The target is the bacterial toxin Doc (death on curing protein): MIVRIAAKAERDLEAIGDRIAVDNPARALGFVSELRDKCFGLADFPERFPLVPRYEAHGVRHRVHGSYLIFYRVQPEIVFHVLHGATDYADVRFAS

The starting binder is an antibody Fv: VH: QVQLQESGPGLVKPSETLSLTCTVSGFPISDEEWHWVRQAPGKGLEWLGVIVDEEHKKYNTPFTSRLTISVDTSKNQFSLKLSSVTAADTAVYYCARALGSSVGHWGQGTLVTVSS VL: EIVLTQSPDFQSVTPKEKVTITCRASQSVYQRLHWYQQKPDQSPKLLIKHVKYSASGIPSRFSGSGSGTDFTLTINSLEAEDAATYYCQQSLGGLLTFGQGTKLEIK

Predicted complex (target, then binder):
Amino acid sequence: MIVRIAAKAERDLEAIGDRIAVDNPARALGFVSELRDKCFGLADFPERFPLVPRYEAHGVRHRVHGSYLIFYRVQPEIVFHVLHGATDYADVRFAS
Amino acid sequence: QVQLQESGPGLVKPSETLSLTCTVSGFPISDEEWHWVRQAPGKGLEWLGVIVDEEHKKYNTPFTSRLTISVDTSKNQFSLKLSSVTAADTAVYYCARALGSSVGHWGQGTLVTVSS
Amino acid sequence: EIVLTQSPDFQSVTPKEKVTITCRASQSVYQRLHWYQQKPDQSPKLLIKHVKYSASGIPSRFSGSGSGTDFTLTINSLEAEDAATYYCQQSLGGLLTFGQGTKLEIK
């Protein structure tokens, strides 16, 4: 299967990289590369990561990497957000 | 710094079971893709299989009847058993770690010879 | 089964030249195509992942391109340490296959 990374997830990745690059440019490149790899890796066994509580009916799942959560759904497989785990995602729109 | 080290007997008799263990240090085994790949002397790379956990495994088609890959998270190890070996199974065996199915960390490899 | 066919099998090249190695898949593998370098008596080393993204620490002279069934590894200004065997690898469906390899030697 093909994993698509939505425009808003690409913006999330850029923002994460920019934030880290303030203090450590080399780490920023490496960390964003790791996040992107885990996004593409969702093509393999895509239902192995848990559904997000309260969003199960929407098919929203998340994969953890460090302090970040990669939010995606299957069918079609799309990554639509990458957010810090401390973010209150109850207010985040997963479908737009 | 992730390190992978293959261990096991270097010589196995025909018709017996080849058994190898990969010990992983510097990184916990969970949430990653752990592979076995082999290379016969003078030949190319041949993928054997992948394990994420005991519920998520895939084997290369020619090996599905002979190959078992297992993980022991308490020892931070994963293992390979290949039954009914022949001289054709003589190879360097690599354990490896992948992220997104690109294989970024490789063990040193261990030669296993199948011979009478 | 997805078969990867590399071209050429062997190439002898002059330092500082541009080298192109191709990998053709028997069916579309989309962006799930990766490149490795292996020197004698060493483990493979990941060079390029997902068609075009360099692995950590890989010199900028290595680049990848292509899509679908046709992929290319380019070494732009070959150096002596680039003498090695190069493999492409696909990962569609979580099932991996490797190309047969391309051996590069330096004249």

The site on Doc centers on a helical stretch from S33 to A43 and the loop after it, which carries D44, F45, R48 and F49. The N-terminal M1, I2 and V3 and the strand residue R63 complete a surface that mixes exposed hydrophobic groups with charges of both signs.

Binder residues are marked HC (heavy chain) or LC (light chain) and numbered sequentially along each chain. Each variant is compared with the template, meaning the best design so far. All structures and effects on binding described here are inferred by computation, and none has been measured.

## LC Q31F

LC Q31, in CDR-L1, only grazes Doc I2. What happens when its polar amide gives way to a phenyl ring?

The mutation is expected to reduce affinity, so the starting design remains the template. The variant cannot be placed reliably on Doc, which leaves no new contacts to inspect. The ring may be too bulky for this spot.

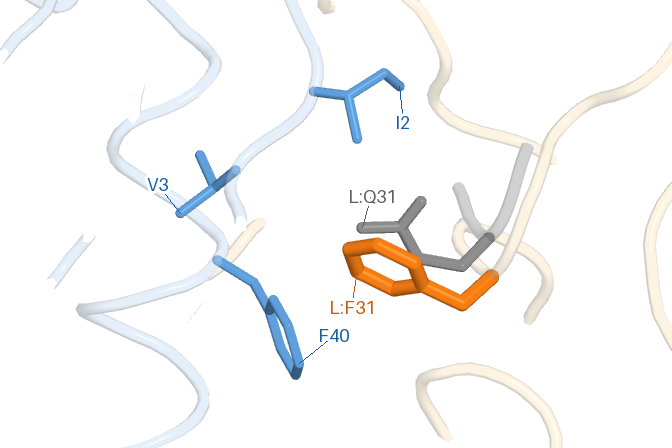
LC Q31F near Doc I2, V3 and F40, with the old side chain in gray, the new one in orange and target residues in blue. Here and below, any dashes link polar atoms that lie close in one sampled model; the text follows the consensus of the predictions, so the two can differ.

## HC S102A

HC S102 sits in CDR-H3 and makes no lasting contact with Doc. Does removing its hydroxyl matter?

It does: alanine is expected to enhance affinity, and this variant becomes the template. HC A102 has no stable contact with Doc either, while nearby HC L99 loses its packing against Doc D37 and K38. The contacts do not explain the gain, which may come from a change in the loop's preferred shape.

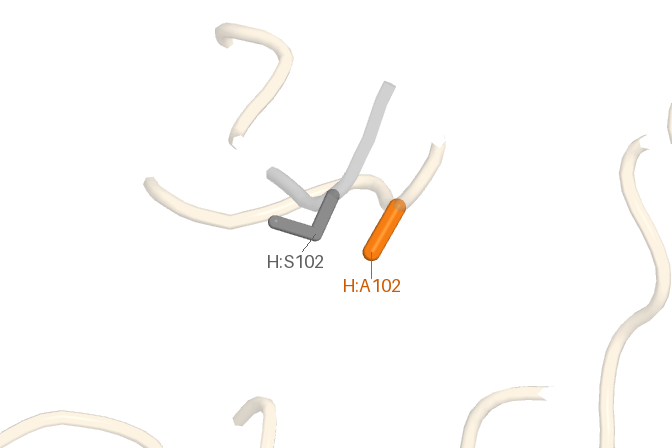
HC S102A, with no Doc residue close enough to be drawn.

## HC G100K

HC G100, also in CDR-H3, brushes Doc D37, F40 and G41. How does a positively charged lysine fare beside that aspartate?

Predicted affinity falls sharply, and the template keeps its glycine. No dependable bound structure emerges. There may be no room for a side chain so close to the helix, or the loop may need backbone angles that only glycine adopts easily.

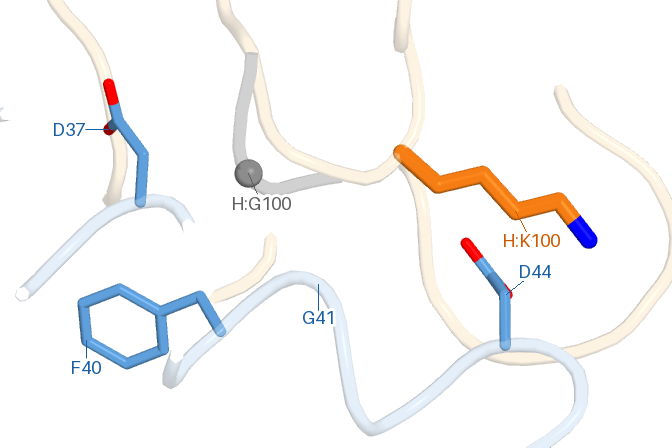
HC G100K laid onto the template's pose, with Doc D37, F40, G41 and D44.

## LC R32Q

In the starting design, LC R32 of CDR-L1 forms a salt bridge with Doc D44 and a hydrogen bond to the backbone of Doc F40. In the current template it only skims Doc M1, F40, A43 and D44. What does a shorter, neutral glutamine do here?

It is expected to enhance affinity, so LC R32Q joins HC S102A in the template. Glutamine makes light contact with Doc M1, I2, V3 and A43, and LC Y53 stops resting against Doc F40. A neutral amide plausibly suits the largely hydrophobic N-terminal segment better than a long, charged side chain without a firm partner.

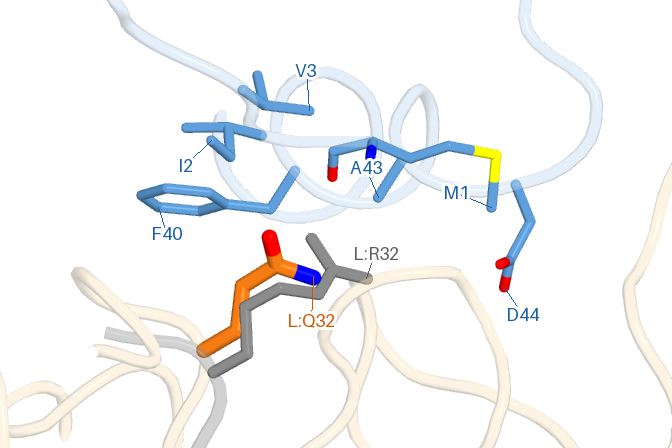
LC R32Q with Doc M1, I2, V3, F40, A43 and D44.

## HC D31G

HC D31, in CDR-H1, lies at the fringe of Doc R48, F49 and R63. What comes of removing its acidic side chain altogether?

Expected affinity hardly moves, and the template stays as it is. Glycine remains in faint contact with Doc R48 and R63. The aspartate seems too loosely engaged with these arginines to contribute much.

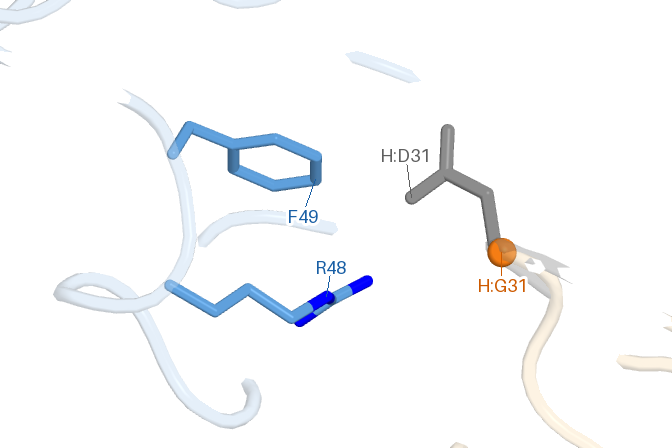
HC D31G with Doc R48 and F49.

## HC V52A

HC V52, in CDR-H2, sits against Doc F45 and R48. What if it is trimmed to alanine?

The variant is predicted to bind about as well as the template and is not carried forward. Alanine still meets both residues. HC E33 also gains contact with Doc F45, and HC K58 forms a hydrogen bond to the backbone of Doc D44, which may offset the lost hydrophobic surface.

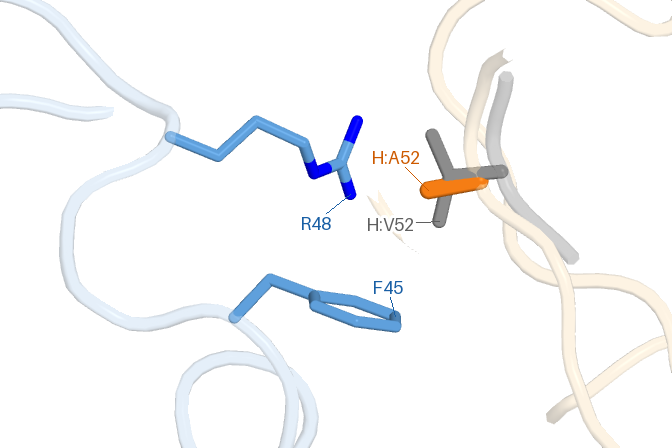
HC V52A with Doc F45 and R48.

## HC G100S

HC G100 lies lightly against Doc D37, F40 and G41. Can this position take a side chain as small as serine's?

Serine is expected to reduce affinity greatly, so glycine stays. As with lysine, the variant's placement on Doc is uncertain. That two such different residues fare alike suggests a need for glycine itself, for its size or its backbone freedom.

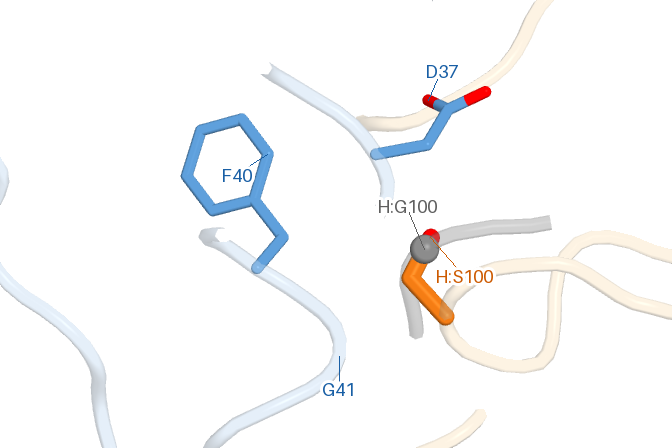
HC G100S with Doc D37, F40 and G41.

## LC Y30D

LC Y30, in CDR-L1, leans on Doc I2. How does a small, charged aspartate compare with the aromatic ring?

The two come out about level in predicted affinity, and tyrosine is retained. Aspartate still contacts Doc I2, while LC Q32 gains a hydrogen bond to the backbone of Doc M1. The ring may contribute little, or the new bond may compensate for it.

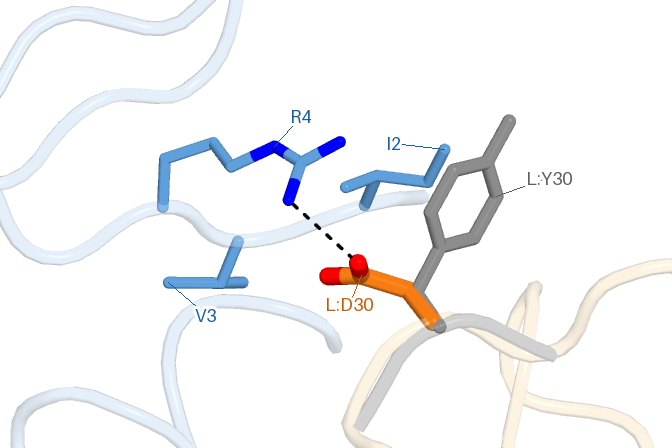
LC Y30D with Doc I2, V3 and R4.

## LC Y30F

Phenylalanine keeps the ring that LC Y30 offers to Doc I2 and drops only the hydroxyl. Does that make a difference?

No appreciable change in affinity is expected, and the template stands. Phenylalanine preserves the contact with Doc I2, so the hydroxyl appears dispensable. Together with the aspartate variant, this points to a tolerant position.

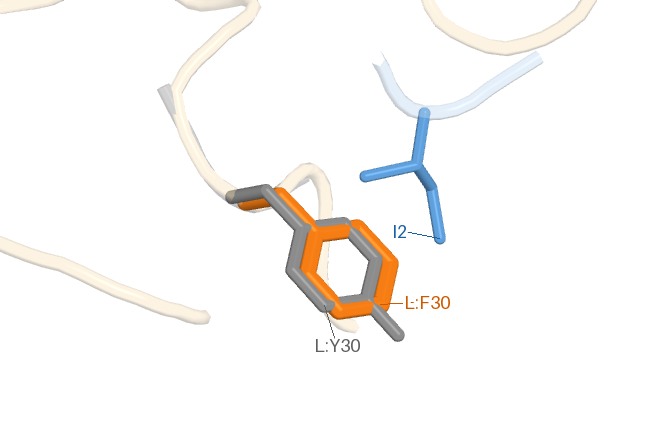
LC Y30F with Doc I2.

## HC E33W

HC E33, in CDR-H1, forms a salt bridge with Doc R48 but also presses against the like-charged Doc D44. What does a large, uncharged tryptophan do in this mixed setting?

The mutation is expected to reduce affinity and is set aside. Tryptophan spreads across Doc D44, F45, R48, F49 and R63. New salt bridges link HC D31 to Doc R48 and HC K58 to Doc D44, and HC R97 no longer sits close to the like-charged Doc K38.

These contacts look favorable and do not explain the loss. Possibly, covering charged residues with a bulky ring costs more than the packing returns.

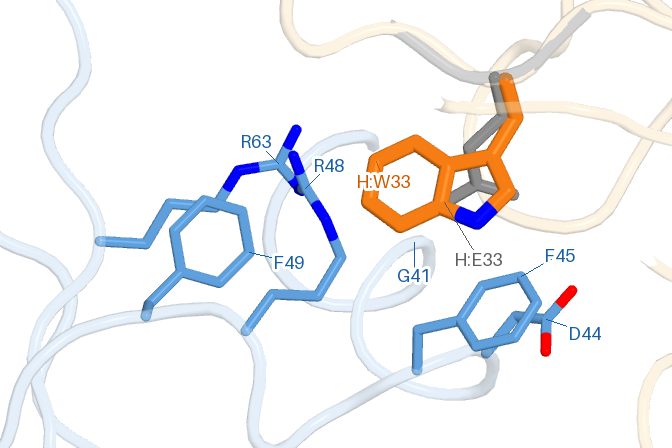
HC E33W with Doc G41, D44, F45, R48, F49 and R63.

## HC V50I

HC V50, in CDR-H2, just reaches Doc F45. What is the effect of isoleucine's extra carbon?

Predicted affinity is essentially unchanged, so valine remains. Isoleucine does fit more closely against Doc D44 and F45, but the added contact seems to bring little net benefit.

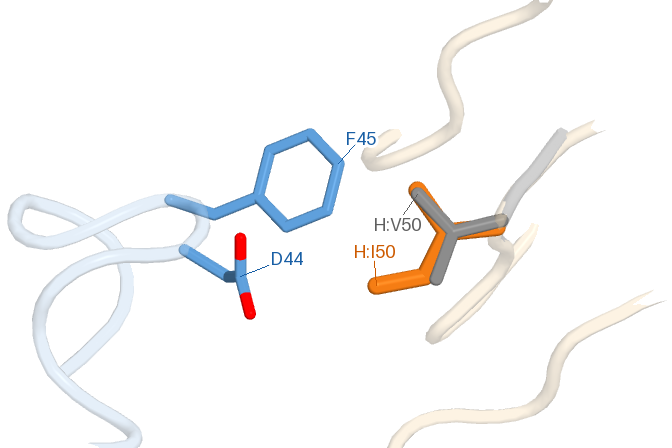
HC V50I with Doc D44 and F45.

## HC L99F

In the template, HC L99 of CDR-H3 makes only glancing contact with Doc D37. How does a larger phenylalanine do?

A large reduction in affinity is expected, and leucine is kept. The ring lies more firmly against Doc D37, but an aromatic face is a poor partner for a carboxylate. It may also displace water from this aspartate or crowd the loop.

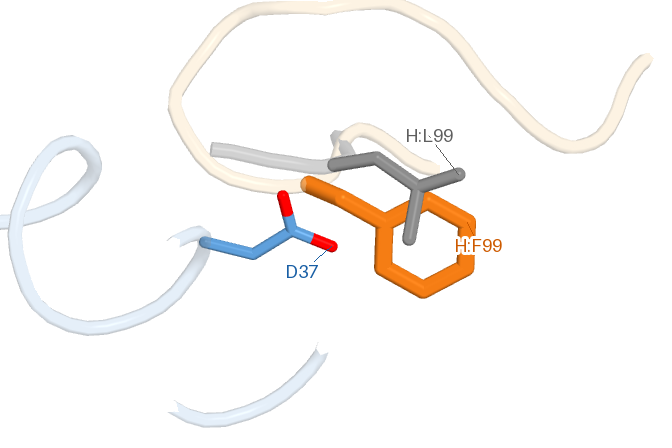
HC L99F with Doc D37.

## HC V52L

HC V52 nestles against Doc F45 and R48. What if it grows to leucine, which is also hydrophobic but reaches farther?

Leucine is expected to reduce affinity substantially, so the template keeps valine. It touches the same two residues, so the contacts alone give no reason. Since the smaller alanine is tolerated, the likeliest reading is a tight space that cannot accommodate leucine's length or branching.

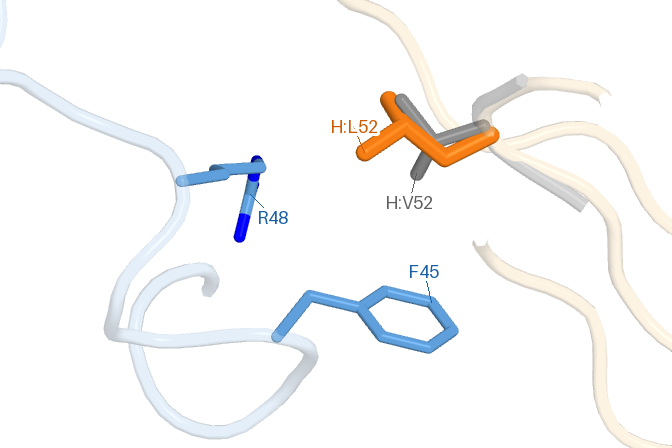
HC V52L with Doc F45 and R48.

## LC G94E

LC G94, in CDR-L3, has only marginal contact with Doc D44 in the template. What follows from placing a glutamate there?

The effect on predicted affinity is negligible, and the mutation is not adopted. Glutamate finds no lasting partner on Doc. Elsewhere, HC K58 gains a salt bridge with Doc D44, and both LC Q32 and the backbone of LC L92 form hydrogen bonds to the backbone of Doc M1. These adjustments may balance any cost of the added charge.

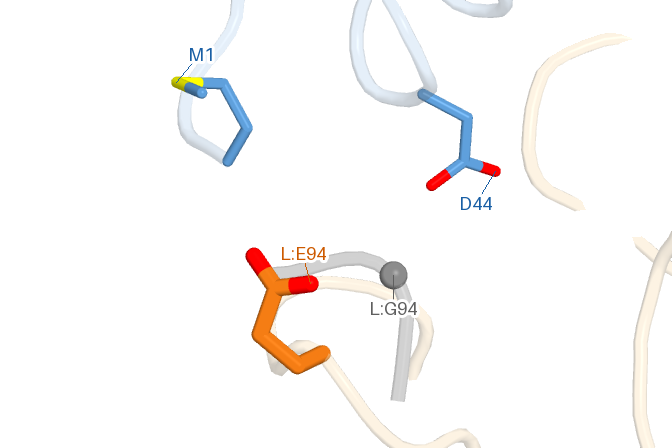
LC G94E with Doc M1 and D44.

## HC E33R

HC E33 is attracted to Doc R48 and repelled by Doc D44. What happens when arginine reverses its charge?

Affinity is expected to stay about the same, and glutamate keeps its place. Arginine lies against Doc G41 and D44 and forms a salt bridge with the latter, but now faces a like charge in Doc R48. One attraction and one repulsion have apparently traded places.

Meanwhile, HC L99 settles against Doc D37, LC Q32 bonds to the backbone of Doc M1, and HC R97 is no longer close to Doc K38, all without a net gain.

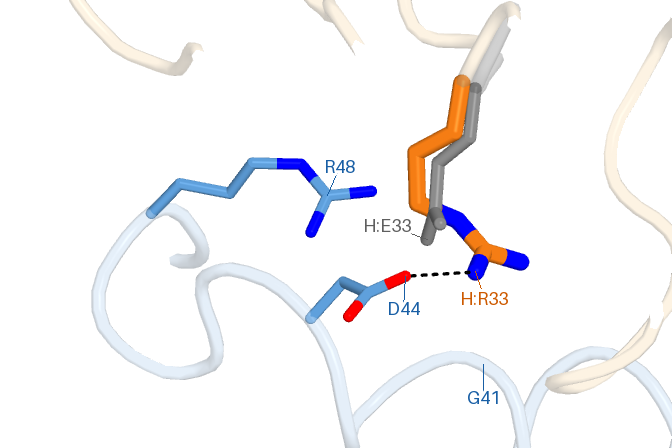
HC E33R with Doc G41, D44 and R48.

## LC G93N

LC G93, in CDR-L3, is in slight contact with Doc M1. Does giving it an amide side chain change anything?

The variant roughly matches the template in expected affinity and is not carried forward. Asparagine forms a hydrogen bond to the backbone of Doc M1, but at a chain end such a bond may do little more than replace one with water.

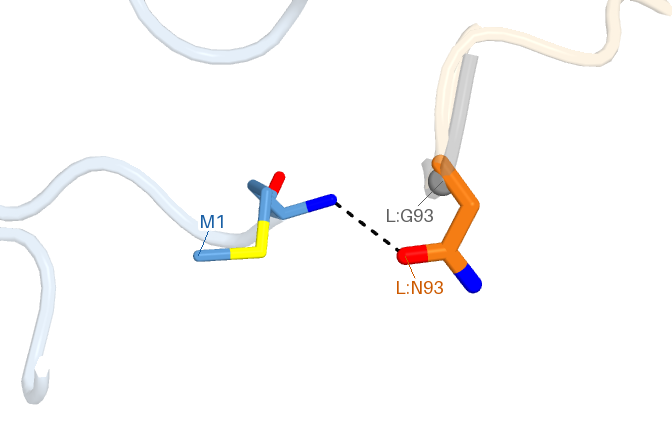
LC G93N with Doc M1.

## What Doc wants from a binder

The best design carries HC S102A and LC R32Q and is expected to have much higher affinity than the start: VH: QVQLQESGPGLVKPSETLSLTCTVSGFPISDEEWHWVRQAPGKGLEWLGVIVDEEHKKYNTPFTSRLTISVDTSKNQFSLKLSSVTAADTAVYYCARALGSAVGHWGQGTLVTVSS VL: EIVLTQSPDFQSVTPKEKVTITCRASQSVYQQLHWYQQKPDQSPKLLIKHVKYSASGIPSRFSGSGSGTDFTLTINSLEAEDAATYYCQQSLGGLLTFGQGTKLEIK

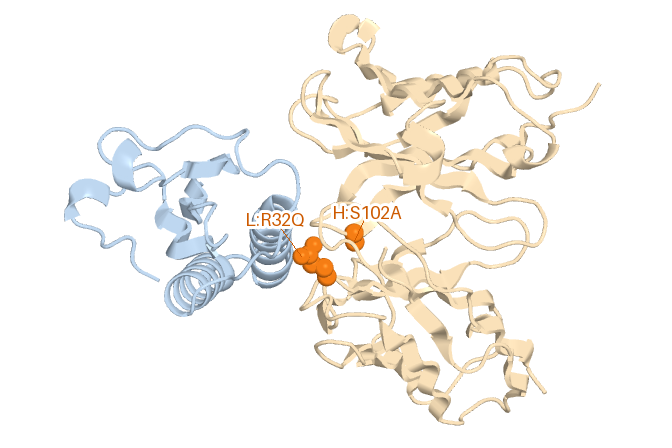
The whole final complex, with Doc in pale blue, the binder in pale orange and the side chains that differ from the start as orange spheres.

The final interface is modelled with moderate confidence. HC V52, H56 and K58 gather around Doc F45, LC Q31 and H50 meet Doc F40, and LC Y30 covers Doc I2. Salt bridges join HC E32 to Doc K38, HC E33 to Doc R48, and the framework residue LC K49 to Doc D37. LC K49 also forms a hydrogen bond to Doc S33, as LC Y53 does to Doc R36. Several of these positions are never varied, so their importance rests on the model alone.

The predictions favor a compact CDR-H3 beside Doc's helix, with glycine at HC 100, alanine over serine at HC 102, and leucine over phenylalanine at HC 99. They also favor a small hydrophobic residue, valine or alanine, at HC 52, and neutral glutamines at LC 31 and 32. HC 33, between Doc D44 and R48, accepts either charge, while HC 31 and 50 and LC 30, 93 and 94 tolerate the substitutions tried.

What the predictions chiefly disfavor is added bulk: a side chain at HC 100, leucine at HC 52, or an aromatic ring at HC 33, HC 99 or LC 31. Extra contacts alone are a poor guide on this surface, where both mutations expected to enhance affinity make a side chain smaller.